A site that mixes greasy side chains with charged ones poses a double problem: a binder must cover the nonpolar surface without stripping water from polar groups that it cannot partner. The target here, a Roadblock/LAMTOR2 domain-containing protein, offered such a mixture across its helices, strands and loops.

Target sequence: MTPSTAPIYQTRTCTPESLRTLASFLELALDEGKSVVVMRIGKQVRSVYVGNPSGALEDLTDSGVVDAFQADEMLVLTRLGLNRITADGQHYRFIRSVRYIADRQVVVFTPI

Starting minibinder, 85 residues: MTLEEAFQRAKALVEEFNRKNKRRYLRIRKEEEVTPGGTEREFFIAIVMEPWPLITVYVSEQTSDEEIERFLSELKRLLSLLAAN

Modelled complex:
């Protein structure tokens, strides 16, 4: 039986915390003409860097951490390639890609 | 609850998702990892979304029952979001 309850659409604050967090990092990267690099270093969190993903790891700026569930939600709510999101009334365009840095798979969000 | 029970519950959620959603296929594995420099075994549950990058959620021997229940609740929510998109 399909539930008859329609999904509740919140028209005021529809932005998930994960996308709000991503937007904050995109703002940092945009201000420097760089990318957001999300890297799995630990088990419970993901390290977030801002910098040129083609550079050395040491050239990336440590910009914080994100809870692993929040990072997974970022991946669920975005797609590989071109993305357009709205967070708190602000529009963000970016490319999501996957790269390897120091033999680690990382997710890269590049504002455009 | 044990890590095996957590894995079986997560597996049930993923298999139900796969049965209902033909656009995306998720694989789930229980992976064992030895801590650096230690002899303790750690387990995590890897959920692979093809052709997309991996979604990996860690559940270890140190994870409390409350954290495991939160993991399962968050997984169910993430699967619902993925199914809606």
């Amino acid at each position: 039986m399909t539930p008859s309850t329609a999904p509740i659409y919140q028209t005021r604050t529809c932005t998930p915390e994960s996308l709000r967090t991503l937007a904050s990092f995109l703002e940092l990267a945009l201000d420097e003409g760089k990318s957001v690099v999300v890297m799995r270093i630990g088990k419970q969190v993901r390290s977030v860097y801002v910098g040129n993903p083609s550079g050395a790891l040491e050239d990336l700026t440590d910009s914080g951490v994100v809870d692993a569930f929040q990072a997974d939600e970022m991946l669920v709510l975005t797609r590989l390639g071109l993305n357009r999101i709205t967070a708190d009334g602000q529009h963000y365009r970016f490319i999501r890609s996957v790269r390897y840095i120091a033999d680690r798979q990382v997710v890269v969000f590049t504002p455009i | 609850m044990t890590l095996e029970e957590a894995f079986q519950r997560a597996k049930a959620l993923v298999e139900e998702f796969n049965r209902k959603n033909k656009r995306r296929y998720l694989r789930i594995r229980k992976e064992e990892e030895v801590t650096p420099g230690g002899t303790e075994r750690e387990f995590f549950i890897a959920i692979v979304m093809e052709p997309w990058p991996l979604i990996t959620v860690y559940v270890s021997e140190q994870t409390s029952d409350e954290e495991i229940e939160r993991f399962l609740s968050e997984l169910k929510r993430l699967l619902s979001l993925l199914a809606a998109n």

All structures and binding effects described here were computed, and none was measured. Each variant was made from the best design so far, called the parent, and compared with it. Swaps always refer to binder residues.

Against the target, L81I made for an essentially unchanged binder in the prediction. The swap moved a branch point in a hydrophobic side chain of the binder's second helix. Neither the starting design nor the variant could be placed reliably on the target, and the start remained the parent.

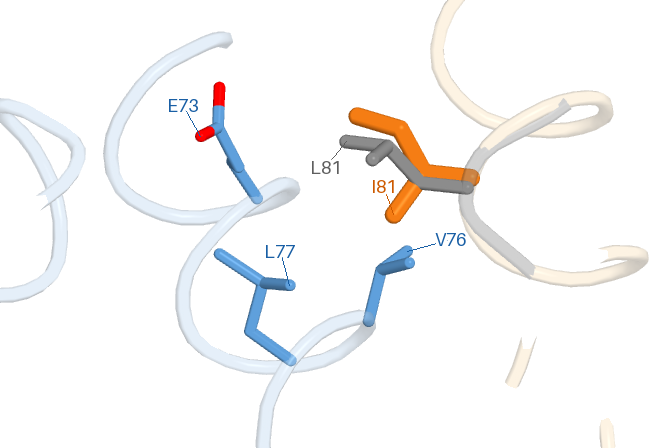
L81I beside target E73, V76 and L77, with the old side chain gray, the new one orange and target residues blue. Only one of the repeated predictions is pictured each time, with dashes for its possible hydrogen bonds; the discussion ignores those that don't recur across predictions.

With E33L+L81M, affinity was expected to decrease. A binder loop lost an acid, while the second helix exchanged leucine for the more flexible methionine. Without a trustworthy placement, no contact could explain the decline, and the pair was dropped.

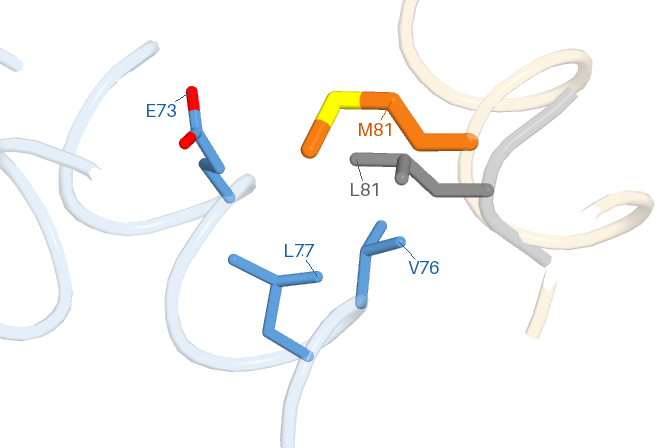
L81M with target E73, V76 and L77.

The binder was altered by E74A+L82F, and its predicted grip loosened. Both swaps made the second helix less polar, one removing a carboxylate and the other adding an aromatic ring. The binding geometry stayed uncertain, and neither was kept.

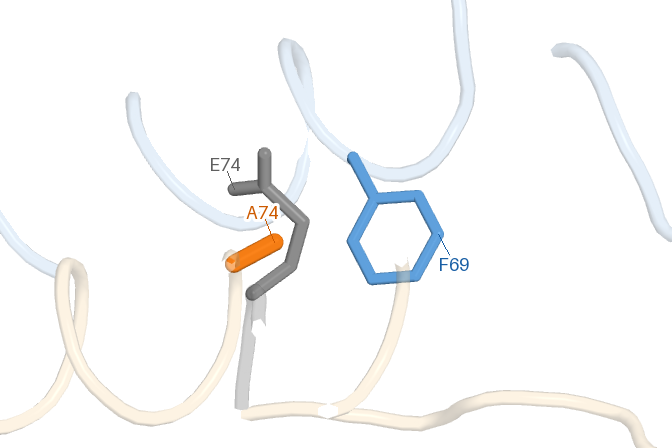
E74A with target F69.

In the N85Y variant, the binder's modelled hold was weaker. A large aromatic side chain replaced the small amide of the C-terminal residue, but no dependable interface emerged to show why this hurt. Asparagine stayed.

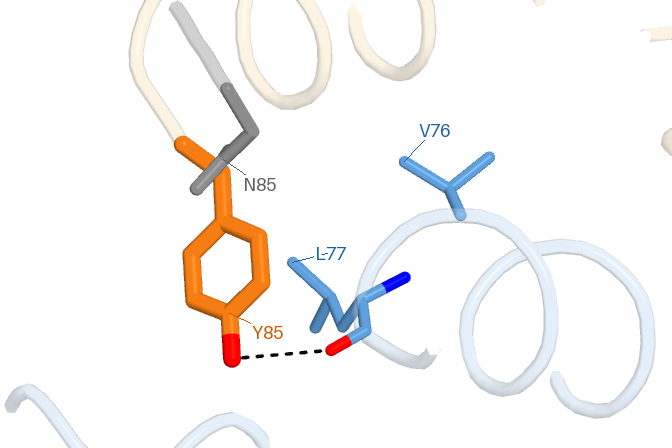
N85Y with target V76 and L77.

Y58Q+L78R made for a worse predicted binder. The third strand lost a ring, and the second helix traded a leucine for a positive charge. Losing nonpolar surface may have mattered, although the docking was too uncertain to tell. The parent stood.

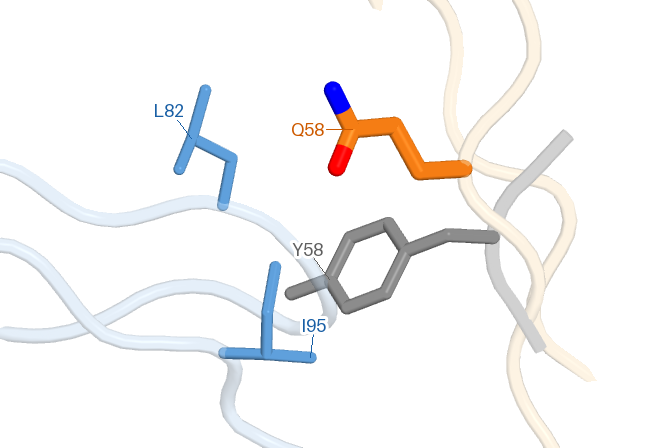
Y58Q with target L82 and I95, the old binder laid onto the new pose.

After L54V+I55S, computed affinity decreased. Two neighboring hydrophobic residues in the binder's third strand became smaller, and one became polar. Again there were no reliable contacts to compare, and both swaps were discarded.

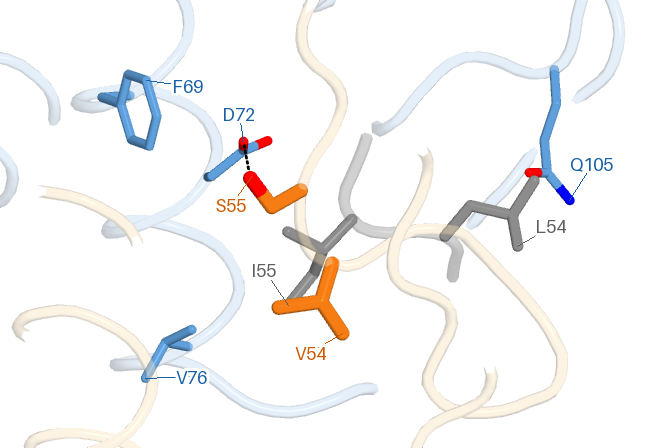
L54V+I55S with target F69, D72, V76 and Q105.

E74Y loosened the binder's predicted grip and was rejected. Like the earlier variant containing E74A, it removed an acid from the second helix, but the unsettled geometry left the cause open.

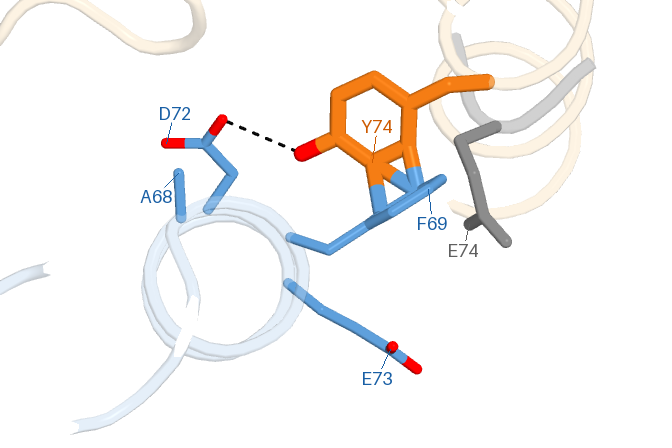
E74Y with target A68, F69, D72 and E73.

In the L82Y variant, the modelled hold was stronger. The binder now took a well-defined position, with Y82 of its second helix resting against V76 on a target helix. A broad ring can cover a valine while leaving its hydroxyl in water. Phenylalanine had appeared here in a losing variant, but alongside E74A, so that comparison did not establish a role for the hydroxyl. L82Y became the parent.

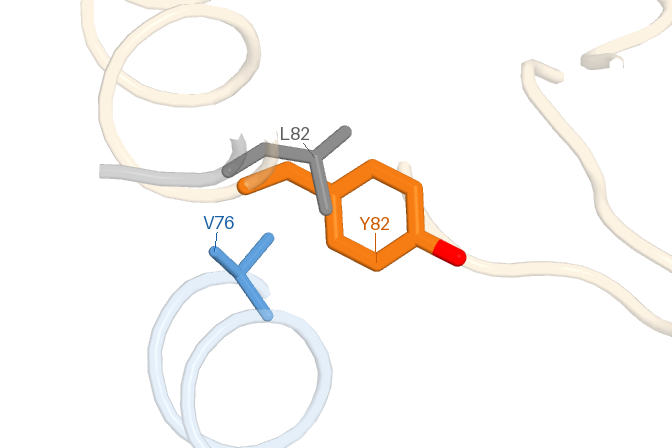
L82Y with target V76.

Against the target, A46F made for a far worse binder in the prediction. Binder A46, in the second strand, had made no consistent contact with the target, yet with phenylalanine the complex lost its defined arrangement. The bulky ring may have disturbed the binder's own packing. Alanine was retained.

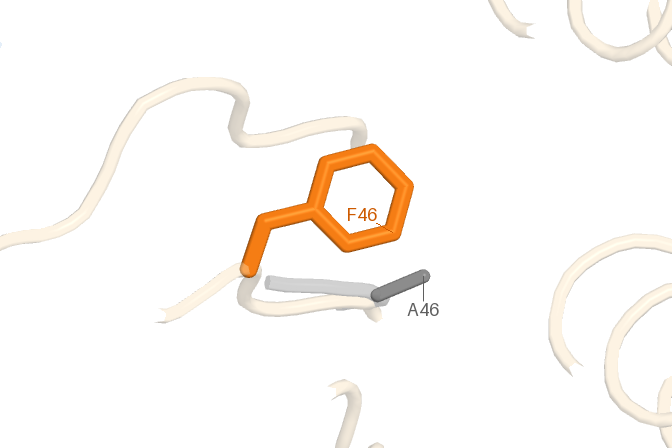
A46F laid onto the earlier design's pose, with no target residue close enough to be drawn.

With W52E, affinity was expected to increase. In the binder's third strand, tryptophan had lain against target L80 and V98. Glutamate kept the V98 contact and formed a salt bridge with target R96, suggesting that its methylenes and carboxylate suited this mixed patch. Elsewhere, binder T56 gained backbone hydrogen bonds to target R46 and D72, and binder Y58 bonded to the backbone of target R40. The swap was carried forward.

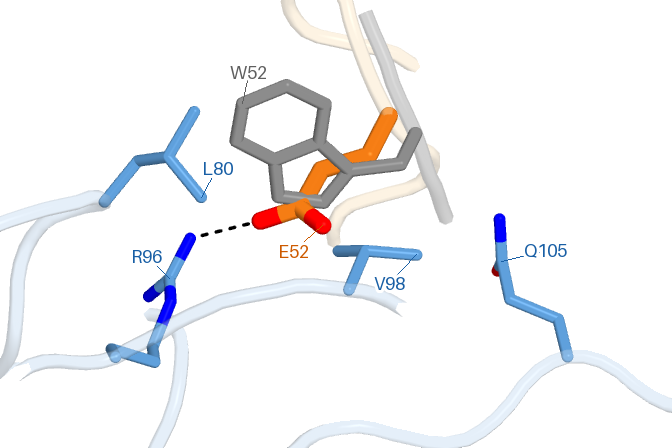
W52E with target L80, R96, V98 and Q105.

The binder was altered by P53I, which tightened its predicted grip. Both residues touched target Q105, but isoleucine added backbone hydrogen bonds to target R40 and Q105. Proline lacks an amide hydrogen and restricts the chain, so a strand-favoring residue plausibly let the third strand pair more fully. Binder P51 also gained a backbone bond to target Q105, while binder F44 and E52 met target I41 and L80, respectively. Although binder T56 and Y58 lost hydrogen bonds to target R40, this variant became the parent.

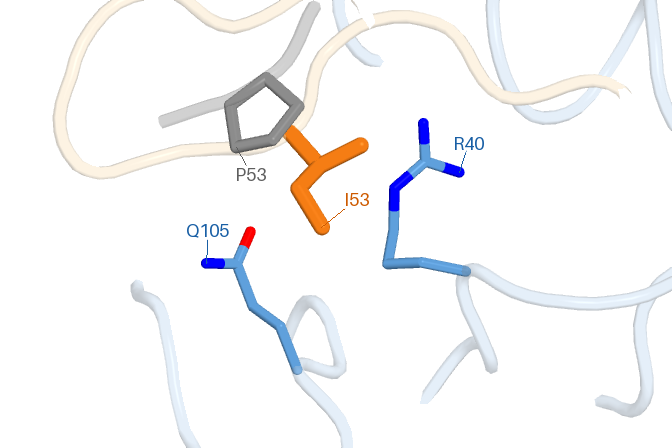
P53I with target R40 and Q105.

In the Y58Q+E74L variant, the computed hold was much weaker. Binder Y58 had covered the target loop at I41, G42 and K43, and binder E74 had leaned on target F69. After the swaps, no reliable placement remained. Glutamine probably could not replace the ring's flat surface, but either change could have been responsible, and both were dropped.

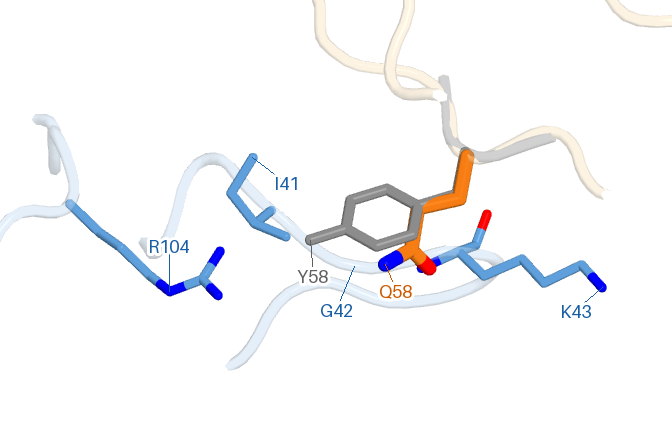
Y58Q laid onto the earlier design's pose, with target I41, G42, K43 and R104.

A6V+E33D made for a better predicted binder. Position 6, in the binder's first helix, had no lasting target contact before or after, and the shorter acid at loop position 33 preserved the salt bridge to target R104. Binder P51 gained contact with target L80, and binder T56 a hydrogen bond to the backbone of target R40. A subtle resettling seemed possible, though the contacts singled out neither swap. Both were kept.

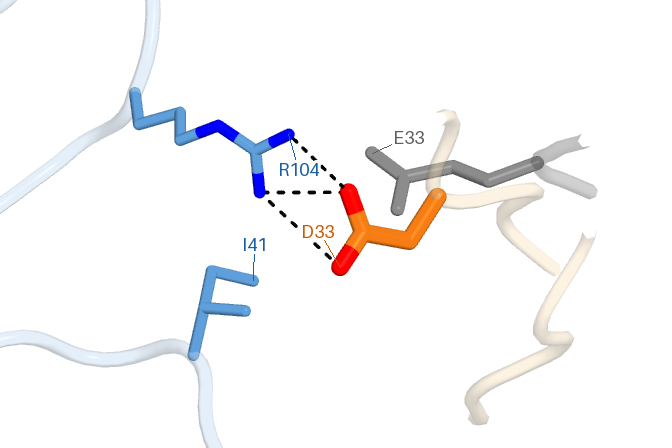
E33D with target I41 and R104.

With D33E+I53D, affinity was expected to fall sharply. The restored glutamate still paired with target R104. Binder D53 kept its contacts with target Q105 but lost the backbone bond to target R40. Binder T56 also lost its bond to that arginine, and binder E52 parted from target L80. Aspartate favors strands much less than isoleucine does, making I53D the likelier cause, although it was not tested alone. The parent stood.

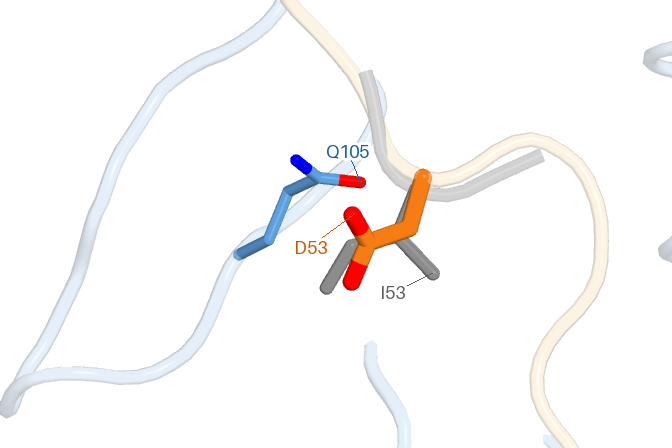
I53D with target Q105.

T56N+F71K tightened the binder's modelled grip. In the third strand, asparagine reproduced threonine's hydrogen bonds to target R40, R46 and D72. In the second helix, lysine lay against target F69 as phenylalanine had, presumably through its hydrocarbon stem. Binder F44 gained contact with target G42, while binder L78 left target V76. These small differences did not explain the improvement, and the two swaps passed into the parent together.

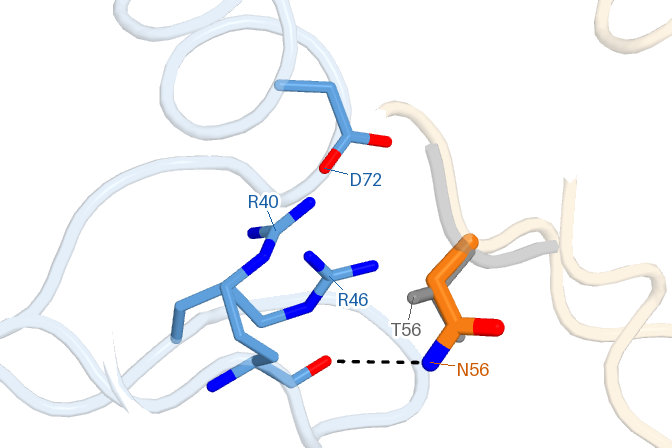
T56N with target R40, R46 and D72.

In the D33W+L54H variant, the predicted hold was far weaker. In this parent, binder D33 touched target I41 and made a backbone hydrogen bond to target R104. Binder L54 bonded through its backbone to target R40 and nestled against target L75 and V76. The variant could no longer be placed with confidence. A polar imidazole may have suited that greasy patch poorly, or tryptophan may have crowded the loop. Neither was retained.

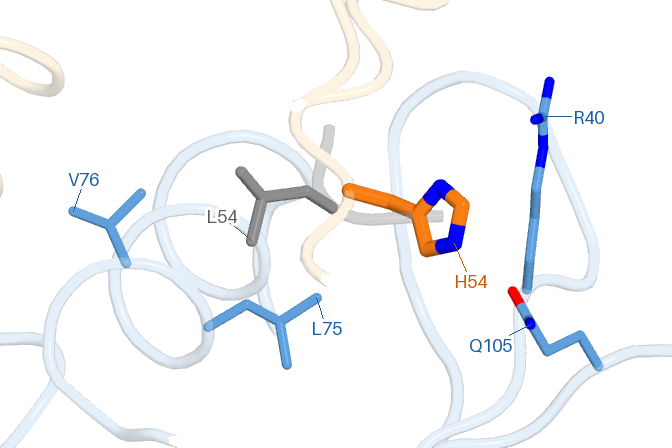
L54H with target R40, L75, V76 and Q105.

Against the target, E52K+L75Y made for a much worse binder in the calculation. Binder K52 lost the glutamate's salt bridge to target R96 and its packing against target L80 and V98, and only grazed target Q105. Binder position 75, once just brushing target F69, now hydrogen-bonded to target D72. The whole binder shifted: its L78 reached target F69 and V76, but its P51 and I53 each lost a backbone bond. Repulsion between lysine and arginine was a plausible cause, though the tyrosine may have contributed. The pair was rejected.

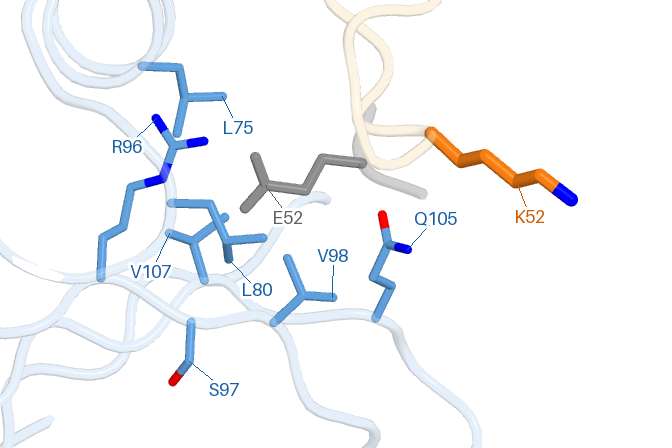
E52K with target L80, R96, V98 and Q105.

With E52D+E67T, affinity was expected to stay about the same. Aspartate kept the salt bridge to target R96 but gave up the packing on target L80 and V98, while binder P51 picked up the V98 contact. Binder position 67, in the second helix, lost only a glancing touch with target Q44. This suggested that charge mattered more than length at binder position 52. The parent was retained.

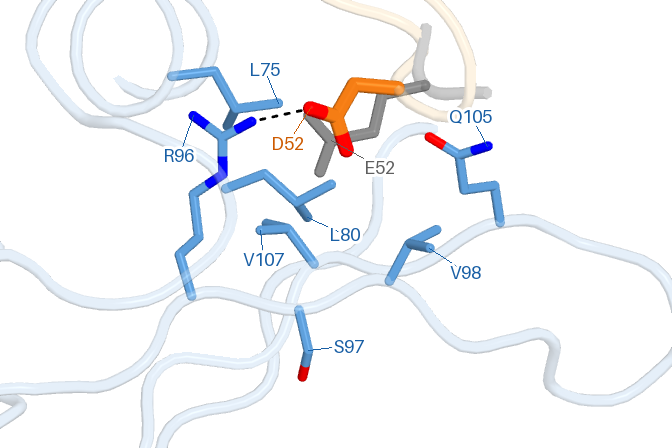
E52D with target L80, R96, V98 and Q105.

The best design overall carried A6V+E33D+W52E+P53I+T56N+F71K+L82Y. It was predicted to bind far better than the start, with a confidently modelled interface.

Final sequence: MTLEEVFQRAKALVEEFNRKNKRRYLRIRKEEDVTPGGTEREFFIAIVMEPEILINVYVSEQTSDEEIERKLSELKRLLSLYAAN

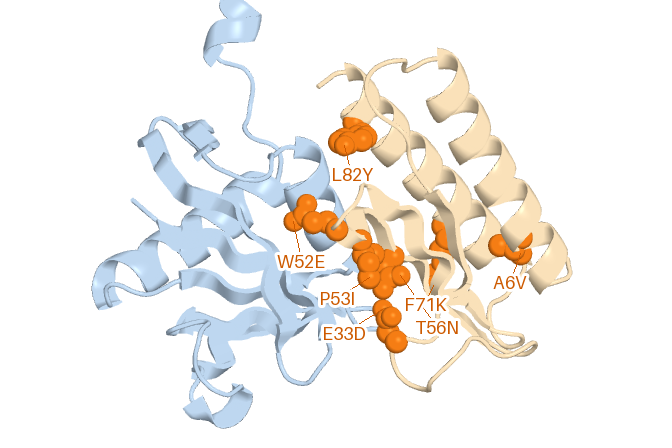
The final complex, with the target pale blue, the binder pale orange and side chains that differ from the start as orange spheres.

The predictions favored a binder whose positions 51 to 56 offered backbone hydrogen bonds to target R40, R46, D72 and Q105. Along that stretch, they favored an acid at 52 facing target R96, a strand-forming residue such as isoleucine at 53, hydrophobic side chains at 54 and 55 around target V76, and a small polar residue at 56. On the flanks, the best design kept an acid at 33 near target R104 and a tyrosine at 58 against target K43.

The binder's second helix supplied the other main contact surface. Tyrosine at 82 was favored over leucine against target V76, while binder K71 and E74 lay against target F69 and binder R77 paired with target E73. The predictions argued against proline at binder position 53 and a bulky ring at 46. On the less certain evidence of paired swaps, they also discouraged a positive charge at 52, aspartate at 53, histidine at 54 and loss of the ring at 58.